Engineer: The target is a bacterial DUF5615 domain-containing protein.

Target sequence: MKLLFDHNLSPRLVERLVDLYPNSNHLYLMGLDQASDQVIWETAKLQDYLIVTKDSDFNELLILKGFPPKIIWIRLGNCTTKAIESLLRDNYEIILTFLQNNVMRIIALS

Starting minibinder: MKIRIRKKGNLIEVNIEDGDKKYSFGFDEDIVMVSYELPDFIVQFEKGKTSDTLDVIVIDKNGKVSYYDVKIEQ

Structure prediction before any mutation:
Amino acid sequence: MKLLFDHNLSPRLVERLVDLYPNSNHLYLMGLDQASDQVIWETAKLQDYLIVTKDSDFNELLILKGFPPKIIWIRLGNCTTKAIESLLRDNYEIILTFLQNNVMRIIALS
Amino acid sequence: MKIRIRKKGNLIEVNIEDGDKKYSFGFDEDIVMVSYELPDFIVQFEKGKTSDTLDVIVIDKNGKVSYYDVKIEQ
């Protein structure tokens, strides 16, 4: 199960979560921190990433872009990297079920 | 369109009737919001203002947005 962390999240999450989410990546580590949303979206689709983000504007992209990659929306507000790590660990089974569902596109966790 | 929502343990069960088409799904009650892409529309479920309701947003293929406030049945 591969996560792609948005630039608003710490790249340290990749290594901190390698036990549950191996082969995850971060936009900064891929050299995509300045890339357009379209490039990021196509990269996630082609490489089978689930996008992890704190941003709420992906619904507009769904309408305009057609079939999007799956998105995990973090709704923790002002939080630490450790809190984000714990949320992803505590919800591992929910995220696994989400990955395996063919019609779910976005879930929000808090 | 008819939307019925039931809670069974920690599972939120949803049934949608849209003309002749019927859809059934379930999602964990700990999910704050979930979005489903169906052939003719996108439907989004979000915790409502009270614990016994969900906000339901339907976006058709033309981009028309419809809002429902649906009670969770026992």
């Amino acid at each position: 199960m591969k996560l792609l962390f948005d630039h608003n999240l710490s790249p340290r999450l990749v290594e901190r979560l390698v036990d549950l989410y191996p082969n995850s990546n971060h936009l900064y580590l891929m050299g995509l921190d300045q890339a357009s949303d379209q490039v990021i979206w196509e990269t996630a689709k082609l490489q089978d990433y689930l996008i992890v983000t704190k941003d709420s504007d992906f619904n507009e992209l769904l309408i305009l872009k057609g079939f999007p990659p799956k998105i995990i929306w973090i709704r923790l507000g002002n939080c630490t990297t450790k809190a984000i790590e714990s949320l992803l660990r505590d919800n591992y089974e929910i995220i696994l079920t989400f990955l395996q569902n063919n019609v779910m596109r976005i879930i929000a966790l808090s | 369109m008819k939307i019925r929502i039931r809670k069974k343990g920690n599972l939120i069960e949803v049934n949608i009737e849209d003309g002749d088409k019927k859809y059934s799904f379930g999602f964990d009650e700990d999910i704050v919001m979930v979005s489903y892409e169906l052939p003719d529309f996108i439907v989004q479920f979000e915790k409502g203002k009270t614990s016994d309701t969900l906000d339901v947003i339907v976006i058709d293929k033309n981009g028309k947005v419809s809002y429902y406030d649906v009670k969770i049945e026992q």

Every structure here is computed, so each effect on binding is a prediction rather than a measurement.

What happens with leucine in place of Ile31 and isoleucine in place of Val34 in the binder?

Analyst: The pair is predicted to diminish binding sharply. In the starting binder, loop residue Ile31 rests against target Ile94 and Ile107, while Val34, on strand 4, meets target Met104 and Ile107. The variant has no reliable placement. Both swaps stay hydrophobic, so shape may matter here.

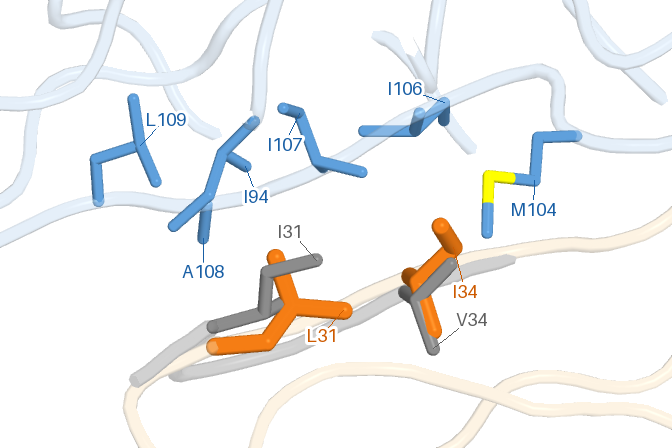
Leucine in place of Ile31 and isoleucine in place of Val34, overlaid on the earlier pose near target Ile94, Met104 and Ile107, with old side chains gray, new ones orange and target residues blue. In every panel, a dashed line is a polar contact in that particular model; the description keeps to bonds found in a majority of the models.

Engineer: And asparagine in place of Ser35, with valine in place of Leu38?

Analyst: That comes out behind in the prediction. Both positions lie on strand 4. Asn35 keeps serine's backbone hydrogen bonds to target Arg105 and Ile106, and Val38 still touches target Val103, so the contacts don't explain the decline.

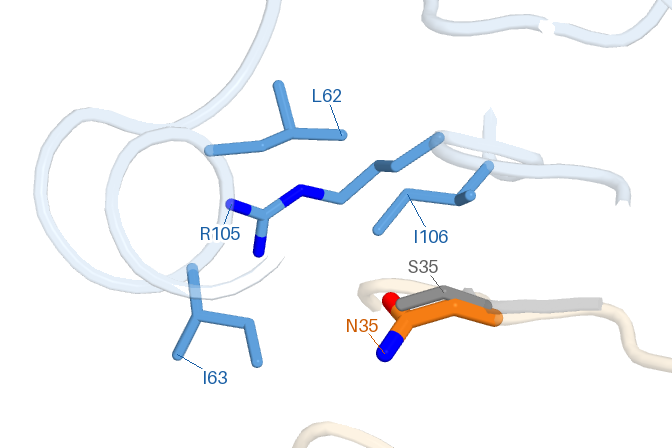
Asparagine in place of Ser35, near target Leu62, Arg105 and Ile106.

Engineer: How about alanine in place of Phe27, glutamate in place of Asp28 and methionine in place of Gln44?

Analyst: This is a far poorer predicted binder. On the incumbent's strand 3, Phe27 grazes target Met104 and Asp28 leans on target Ile94. Gln44, on strand 5, just reaches target Asn59. With no dependable model of the new complex, no swap can be singled out.

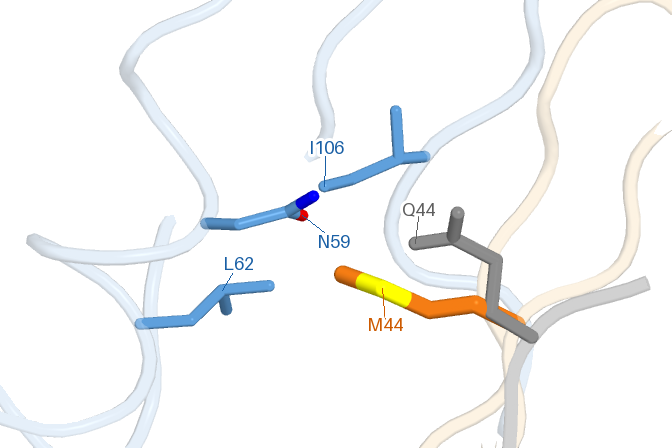
Methionine in place of Gln44, overlaid on the earlier pose near target Asn59, Leu62 and Ile106.

Engineer: The next step puts alanine in place of Gly26, aspartate in place of Val34 and tyrosine in place of Leu38.

Analyst: It is predicted to be severely damaging, and its docking is uncertain. Binder Gly26 only brushes target Met104, whereas Val34 and Leu38 cover nonpolar target side chains. Burying aspartate's charge beside target Met104 and Ile107 is one plausible cost.

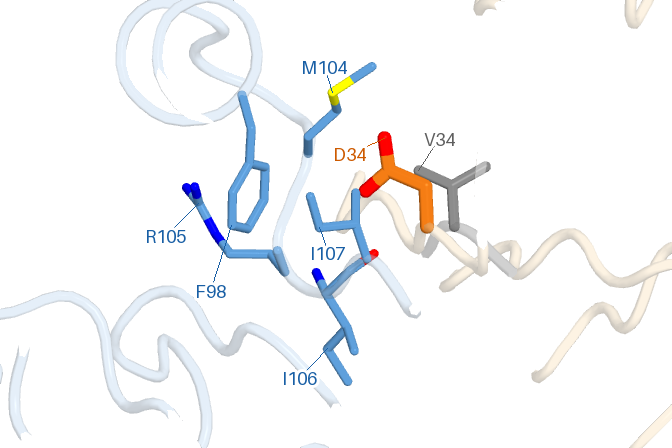
Aspartate in place of Val34, overlaid on the earlier pose near target Phe98, Met104 and Ile107.

Engineer: What about histidine in place of Phe27 and serine in place of Gln44?

Analyst: The variant falls far behind in the prediction, with no trustworthy bound arrangement. Both original residues touch the target only faintly, which hardly explains the loss. Phe27 might support the binder's own fold.

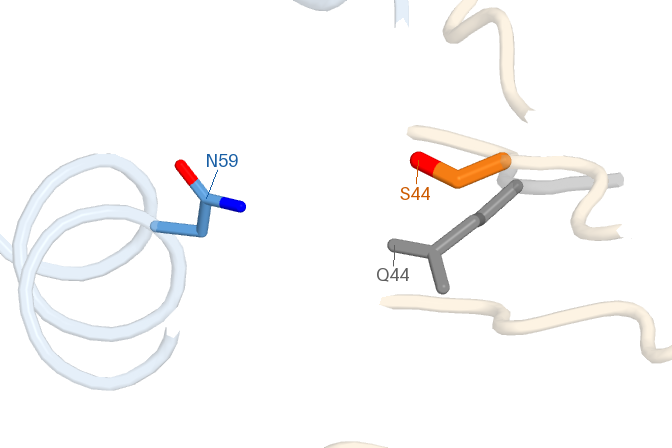
Serine in place of Gln44, near target Asn59.

Engineer: And tryptophan in place of Glu37, with asparagine in place of Gln44?

Analyst: Together they are predicted to boost binding, and both enter the incumbent. On strand 4, Glu37 forms a salt bridge with target Arg105. Trp37 gives that up but still lies against the arginine, keeps the backbone hydrogen bond to target Val103, and reaches Phe67 and Pro68 in a target loop. Asn44 has no lasting target contact. The broad indole ring looks the likelier contributor, though this step doesn't isolate it.

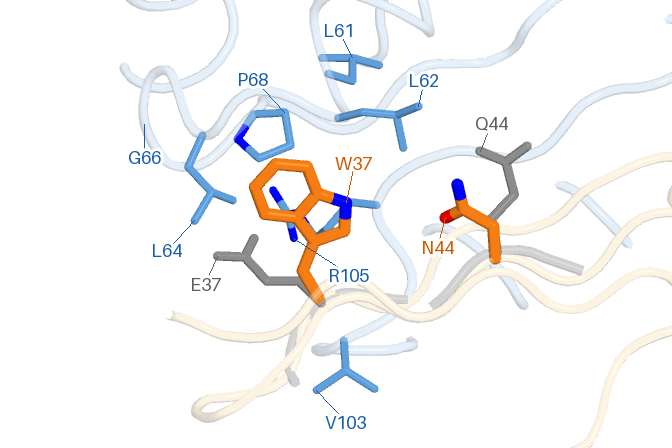
Tryptophan in place of Glu37 and asparagine in place of Gln44, with target Gly66, Pro68, Val103 and Arg105.

Engineer: From there, what do valine in place of Ile31, alanine in place of Ser35 and methionine in place of Glu46 do?

Analyst: They make a much poorer predicted binder, whose position on the target is unresolved. Glu46, on strand 5, pairs with target Arg75, a salt bridge that methionine cannot form. The other swaps trim side chains facing target Ile94, Ile106 and Ile107, so several losses may add up.

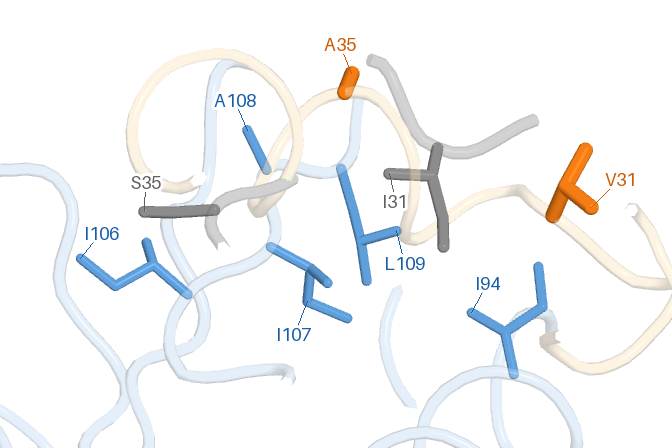
Valine in place of Ile31 and alanine in place of Ser35, overlaid on the earlier pose near target Ile94, Ile106 and Ile107.

Engineer: How about alanine in place of Ile5 and methionine in place of Tyr36?

Analyst: This step comes out ahead in the prediction, and both swaps carry forward. Binder position 5, on strand 1, makes no consistent target contact either way. On strand 4, Met36 lies against target Val103 and Met104, as tyrosine does. Methionine suits those nonpolar neighbours, but the contacts leave the gain unexplained.

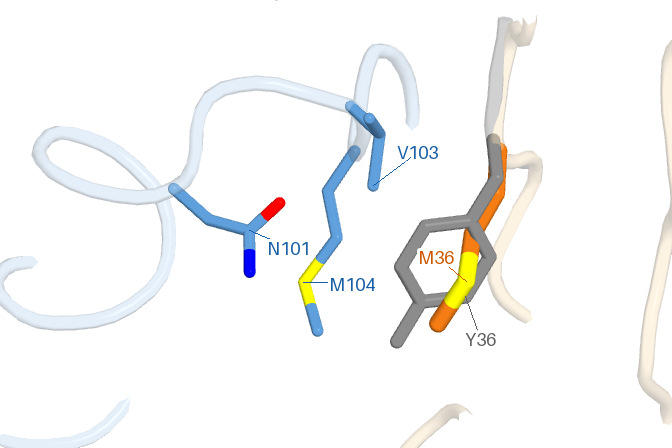
Methionine in place of Tyr36, near target Asn101, Val103 and Met104.

Engineer: What follows from glycine in place of Ile31 and phenylalanine in place of Trp37?

Analyst: Predicted binding diminishes greatly, and no convincing complex emerges. Glycine removes the side chain that meets target Ile94 and Ile107. In this incumbent, Trp37 touches target Ile63, Pro68 and Arg105, a span that a smaller ring may cover less well.

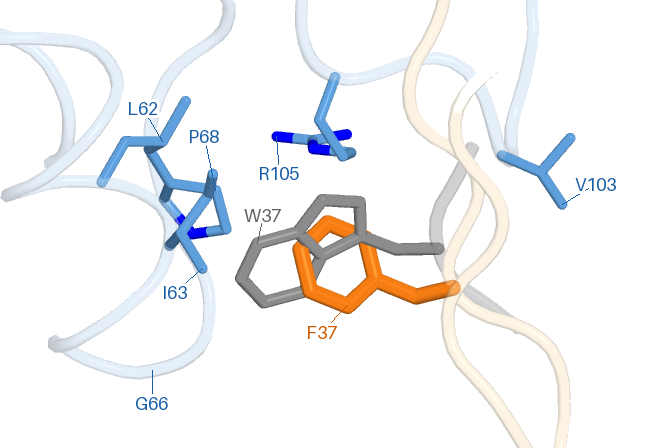
Phenylalanine in place of Trp37, overlaid on the earlier pose near target Ile63, Pro68 and Arg105.

Engineer: And glutamine in place of Ser35, with lysine in place of Glu46?

Analyst: The combination is predicted to be very damaging. Its contacts can't be read reliably, but lysine puts a positive charge where glutamate pairs with target Arg75, which suggests repulsion. Glutamine also brings a polar amide to the position facing target Ile106.

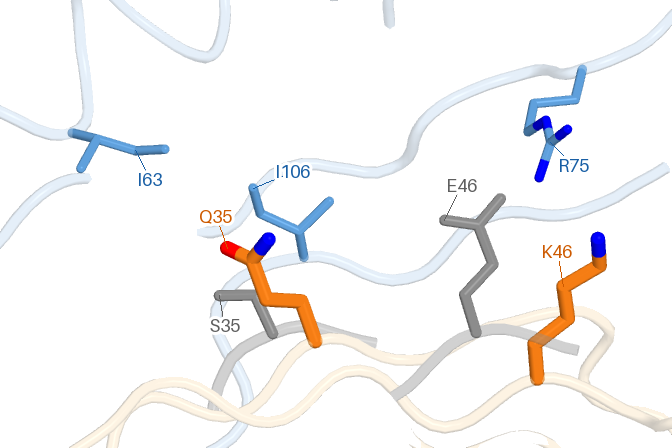
Glutamine in place of Ser35 and lysine in place of Glu46, with target Ile63, Arg75 and Ile106.

Engineer: What about alanine in place of both Met33 and Ser35?

Analyst: That lands far behind in the prediction, without a credible docking. On the incumbent's strand 4, Met33 contacts target Trp73 and Ala108, and Ser35 contacts target Ile106. Alanine could still make their backbone hydrogen bonds, so lost packing or its weaker preference for strands may be responsible.

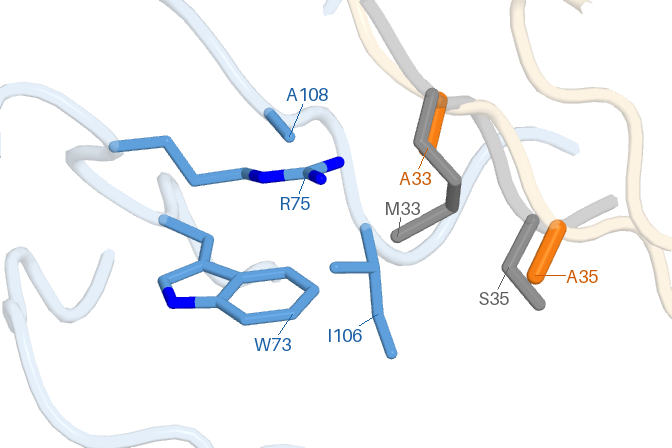
Alanine in place of Met33 and Ser35, overlaid on the earlier pose near target Trp73, Ile106 and Ala108.

Engineer: The next step has isoleucine in place of Asp30 and tryptophan in place of Val34.

Analyst: It is a far poorer predicted binder, with no settled placement. Binder loop residue Asp30 merely skims target Ile94, while Val34 fits against target Met104 and Ile107. Tryptophan may be too bulky there.

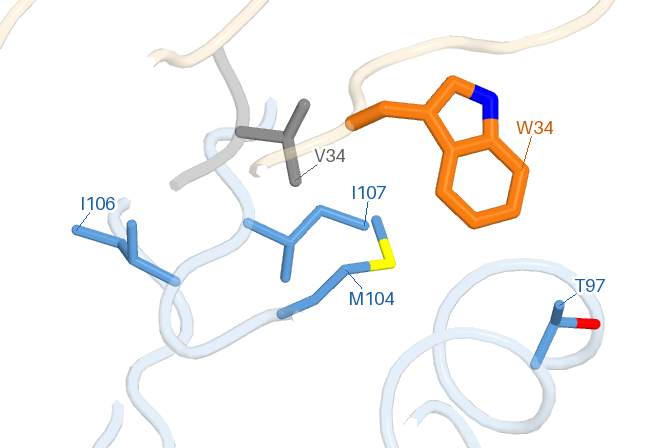
Tryptophan in place of Val34, near target Thr97, Met104 and Ile107.

Engineer: How do lysine in place of Asp30, leucine in place of Ser35 and tyrosine in place of Met36 fare?

Analyst: The set is predicted to be advantageous and becomes the incumbent. Lys30 rests on target Ile94, which aspartate only skims, perhaps through its longer hydrocarbon stem. Leu35 keeps the backbone bonds to target Arg105 and Ile106 and extends its packing from Ile106 to Leu62 in a target helix, a sensible hydrophobic match. Tyr36 returns with the same partners as methionine. Elsewhere, Trp37 gains target Gly66, and Met33 loses its packing against target Ala108. No single swap can take the credit.

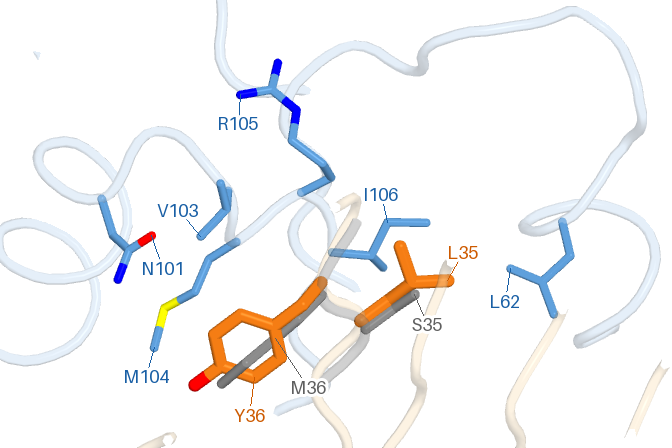
Leucine in place of Ser35 and tyrosine in place of Met36, near target Leu62, Val103, Met104 and Ile106.

Engineer: And valine in place of Met33, with glycine in place of Val34?

Analyst: They are predicted to diminish binding steeply. Val33 retains target Trp73 and the backbone bond to target Ala108, while its packing shifts from target Ile106 to Ala108. Gly34 scarcely reaches target Met104 and Ile107, which valine covers. That gap and glycine's flexibility may outweigh a new contact between binder Ile59 and target Leu62.

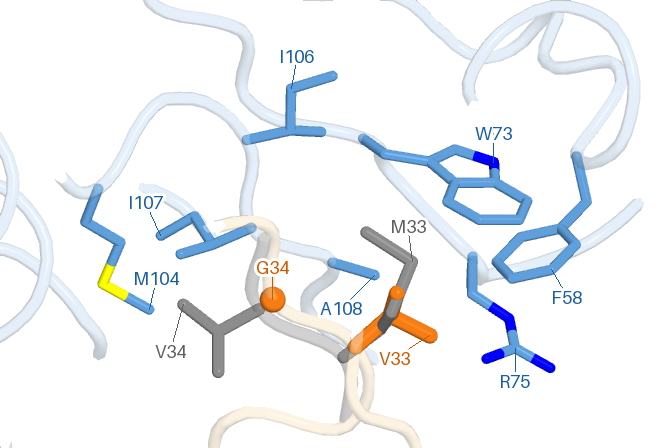
Valine in place of Met33 and glycine in place of Val34, near target Trp73, Met104, Ile107 and Ala108.

Engineer: What about serine in place of Met33, glutamate in place of Trp37 and aspartate in place of Glu46?

Analyst: The result is a poorer predicted binder. The backbone hydrogen bonds survive, and Asp46 still pairs with target Arg75. However, Ser33 loses target Trp73 and Ile106, and Glu37 loses target Gly66, Phe67 and Pro68, touching target Arg105 without a salt bridge. Reduced packing is the likely cost.

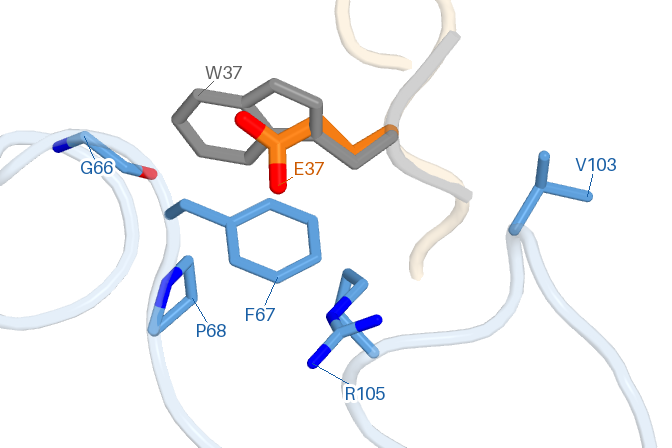
Glutamate in place of Trp37, near target Gly66, Phe67, Pro68 and Arg105.

Engineer: How about tyrosine in place of Lys30, glutamine in place of Ile31 and glutamate in place of Trp37?

Analyst: This comes out far behind in the prediction and can't be placed with confidence. Binder Lys30 and Ile31 both meet target Ile94, and Ile31 also meets target Ile107. Polar glutamine probably suits that patch badly, and glutamate again removes the ring that reaches the target loop.

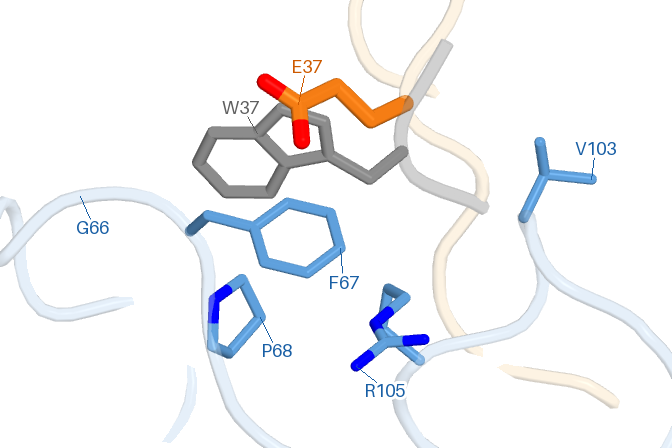
Glutamate in place of Trp37, overlaid on the earlier pose near target Phe67, Pro68 and Arg105.

Engineer: And alanine in place of Met33, isoleucine in place of Val34 and aspartate in place of Leu38?

Analyst: Those swaps are predicted to be highly damaging. Ala33 holds its backbone bond to target Ala108 but no longer reaches target Trp73 or Ile106. Ile34 keeps valine's partners, while Asp38 loses leucine's contact with target Val103. Shedding hydrophobic contact toward both ends of the strand may explain the drop.

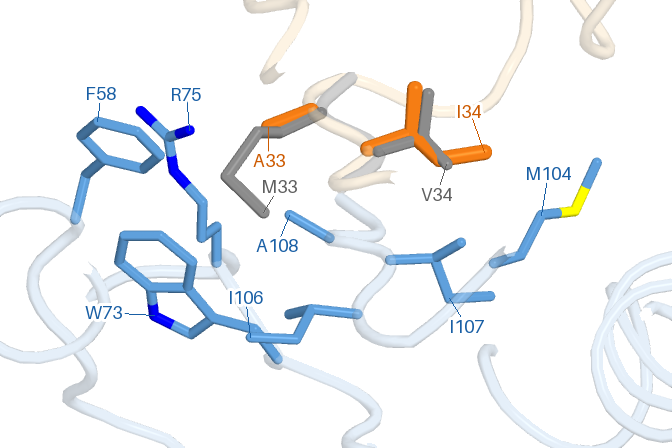
Alanine in place of Met33 and isoleucine in place of Val34, near target Trp73, Met104, Ile106 and Ile107.

Engineer: Which design ranks highest overall?

Analyst: The incumbent with alanine in place of Ile5, lysine in place of Asp30, leucine in place of Ser35, tryptophan in place of Glu37 and asparagine in place of Gln44. It is a far better predicted binder than the start, with a confidently modelled interface.

Its sequence: MKIRARKKGNLIEVNIEDGDKKYSFGFDEKIVMVLYWLPDFIVNFEKGKTSDTLDVIVIDKNGKVSYYDVKIEQ

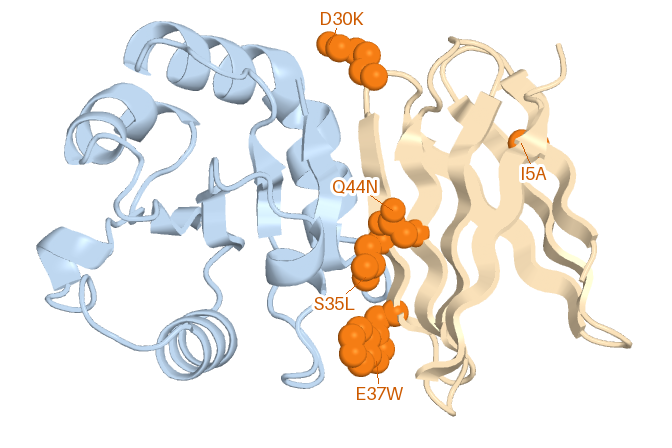
The whole final complex, with the target pale blue, the binder pale orange and side chains that differ from the start as orange spheres.

Engineer: What does this target want from a binder?

Analyst: The predictions favor a strand, binder residues 32 to 38, whose backbone bonds to target Val103, Arg105, Ile106 and Ala108 and whose side chains are largely hydrophobic. On one face, long Met33 reaches target Trp73, Leu35 meets target Leu62, and broad Trp37 spans target Arg105 and the Gly66 to Pro68 loop. On the other, compact Val34 fits target Met104 and Ile107, while Leu38 and either tyrosine or methionine at binder position 36 cover target Val103. Beside the strand, the predictions favor Lys30 and Ile31 against target Ile94, and an acidic residue at binder position 46 opposite target Arg75.

They disfavor shortening binder Met33 or Trp37, replacing Phe27, Ile31, Val34 or Leu38, and removing the negative charge of Glu46. Because every step combines swaps, each of these single-position preferences remains an inference.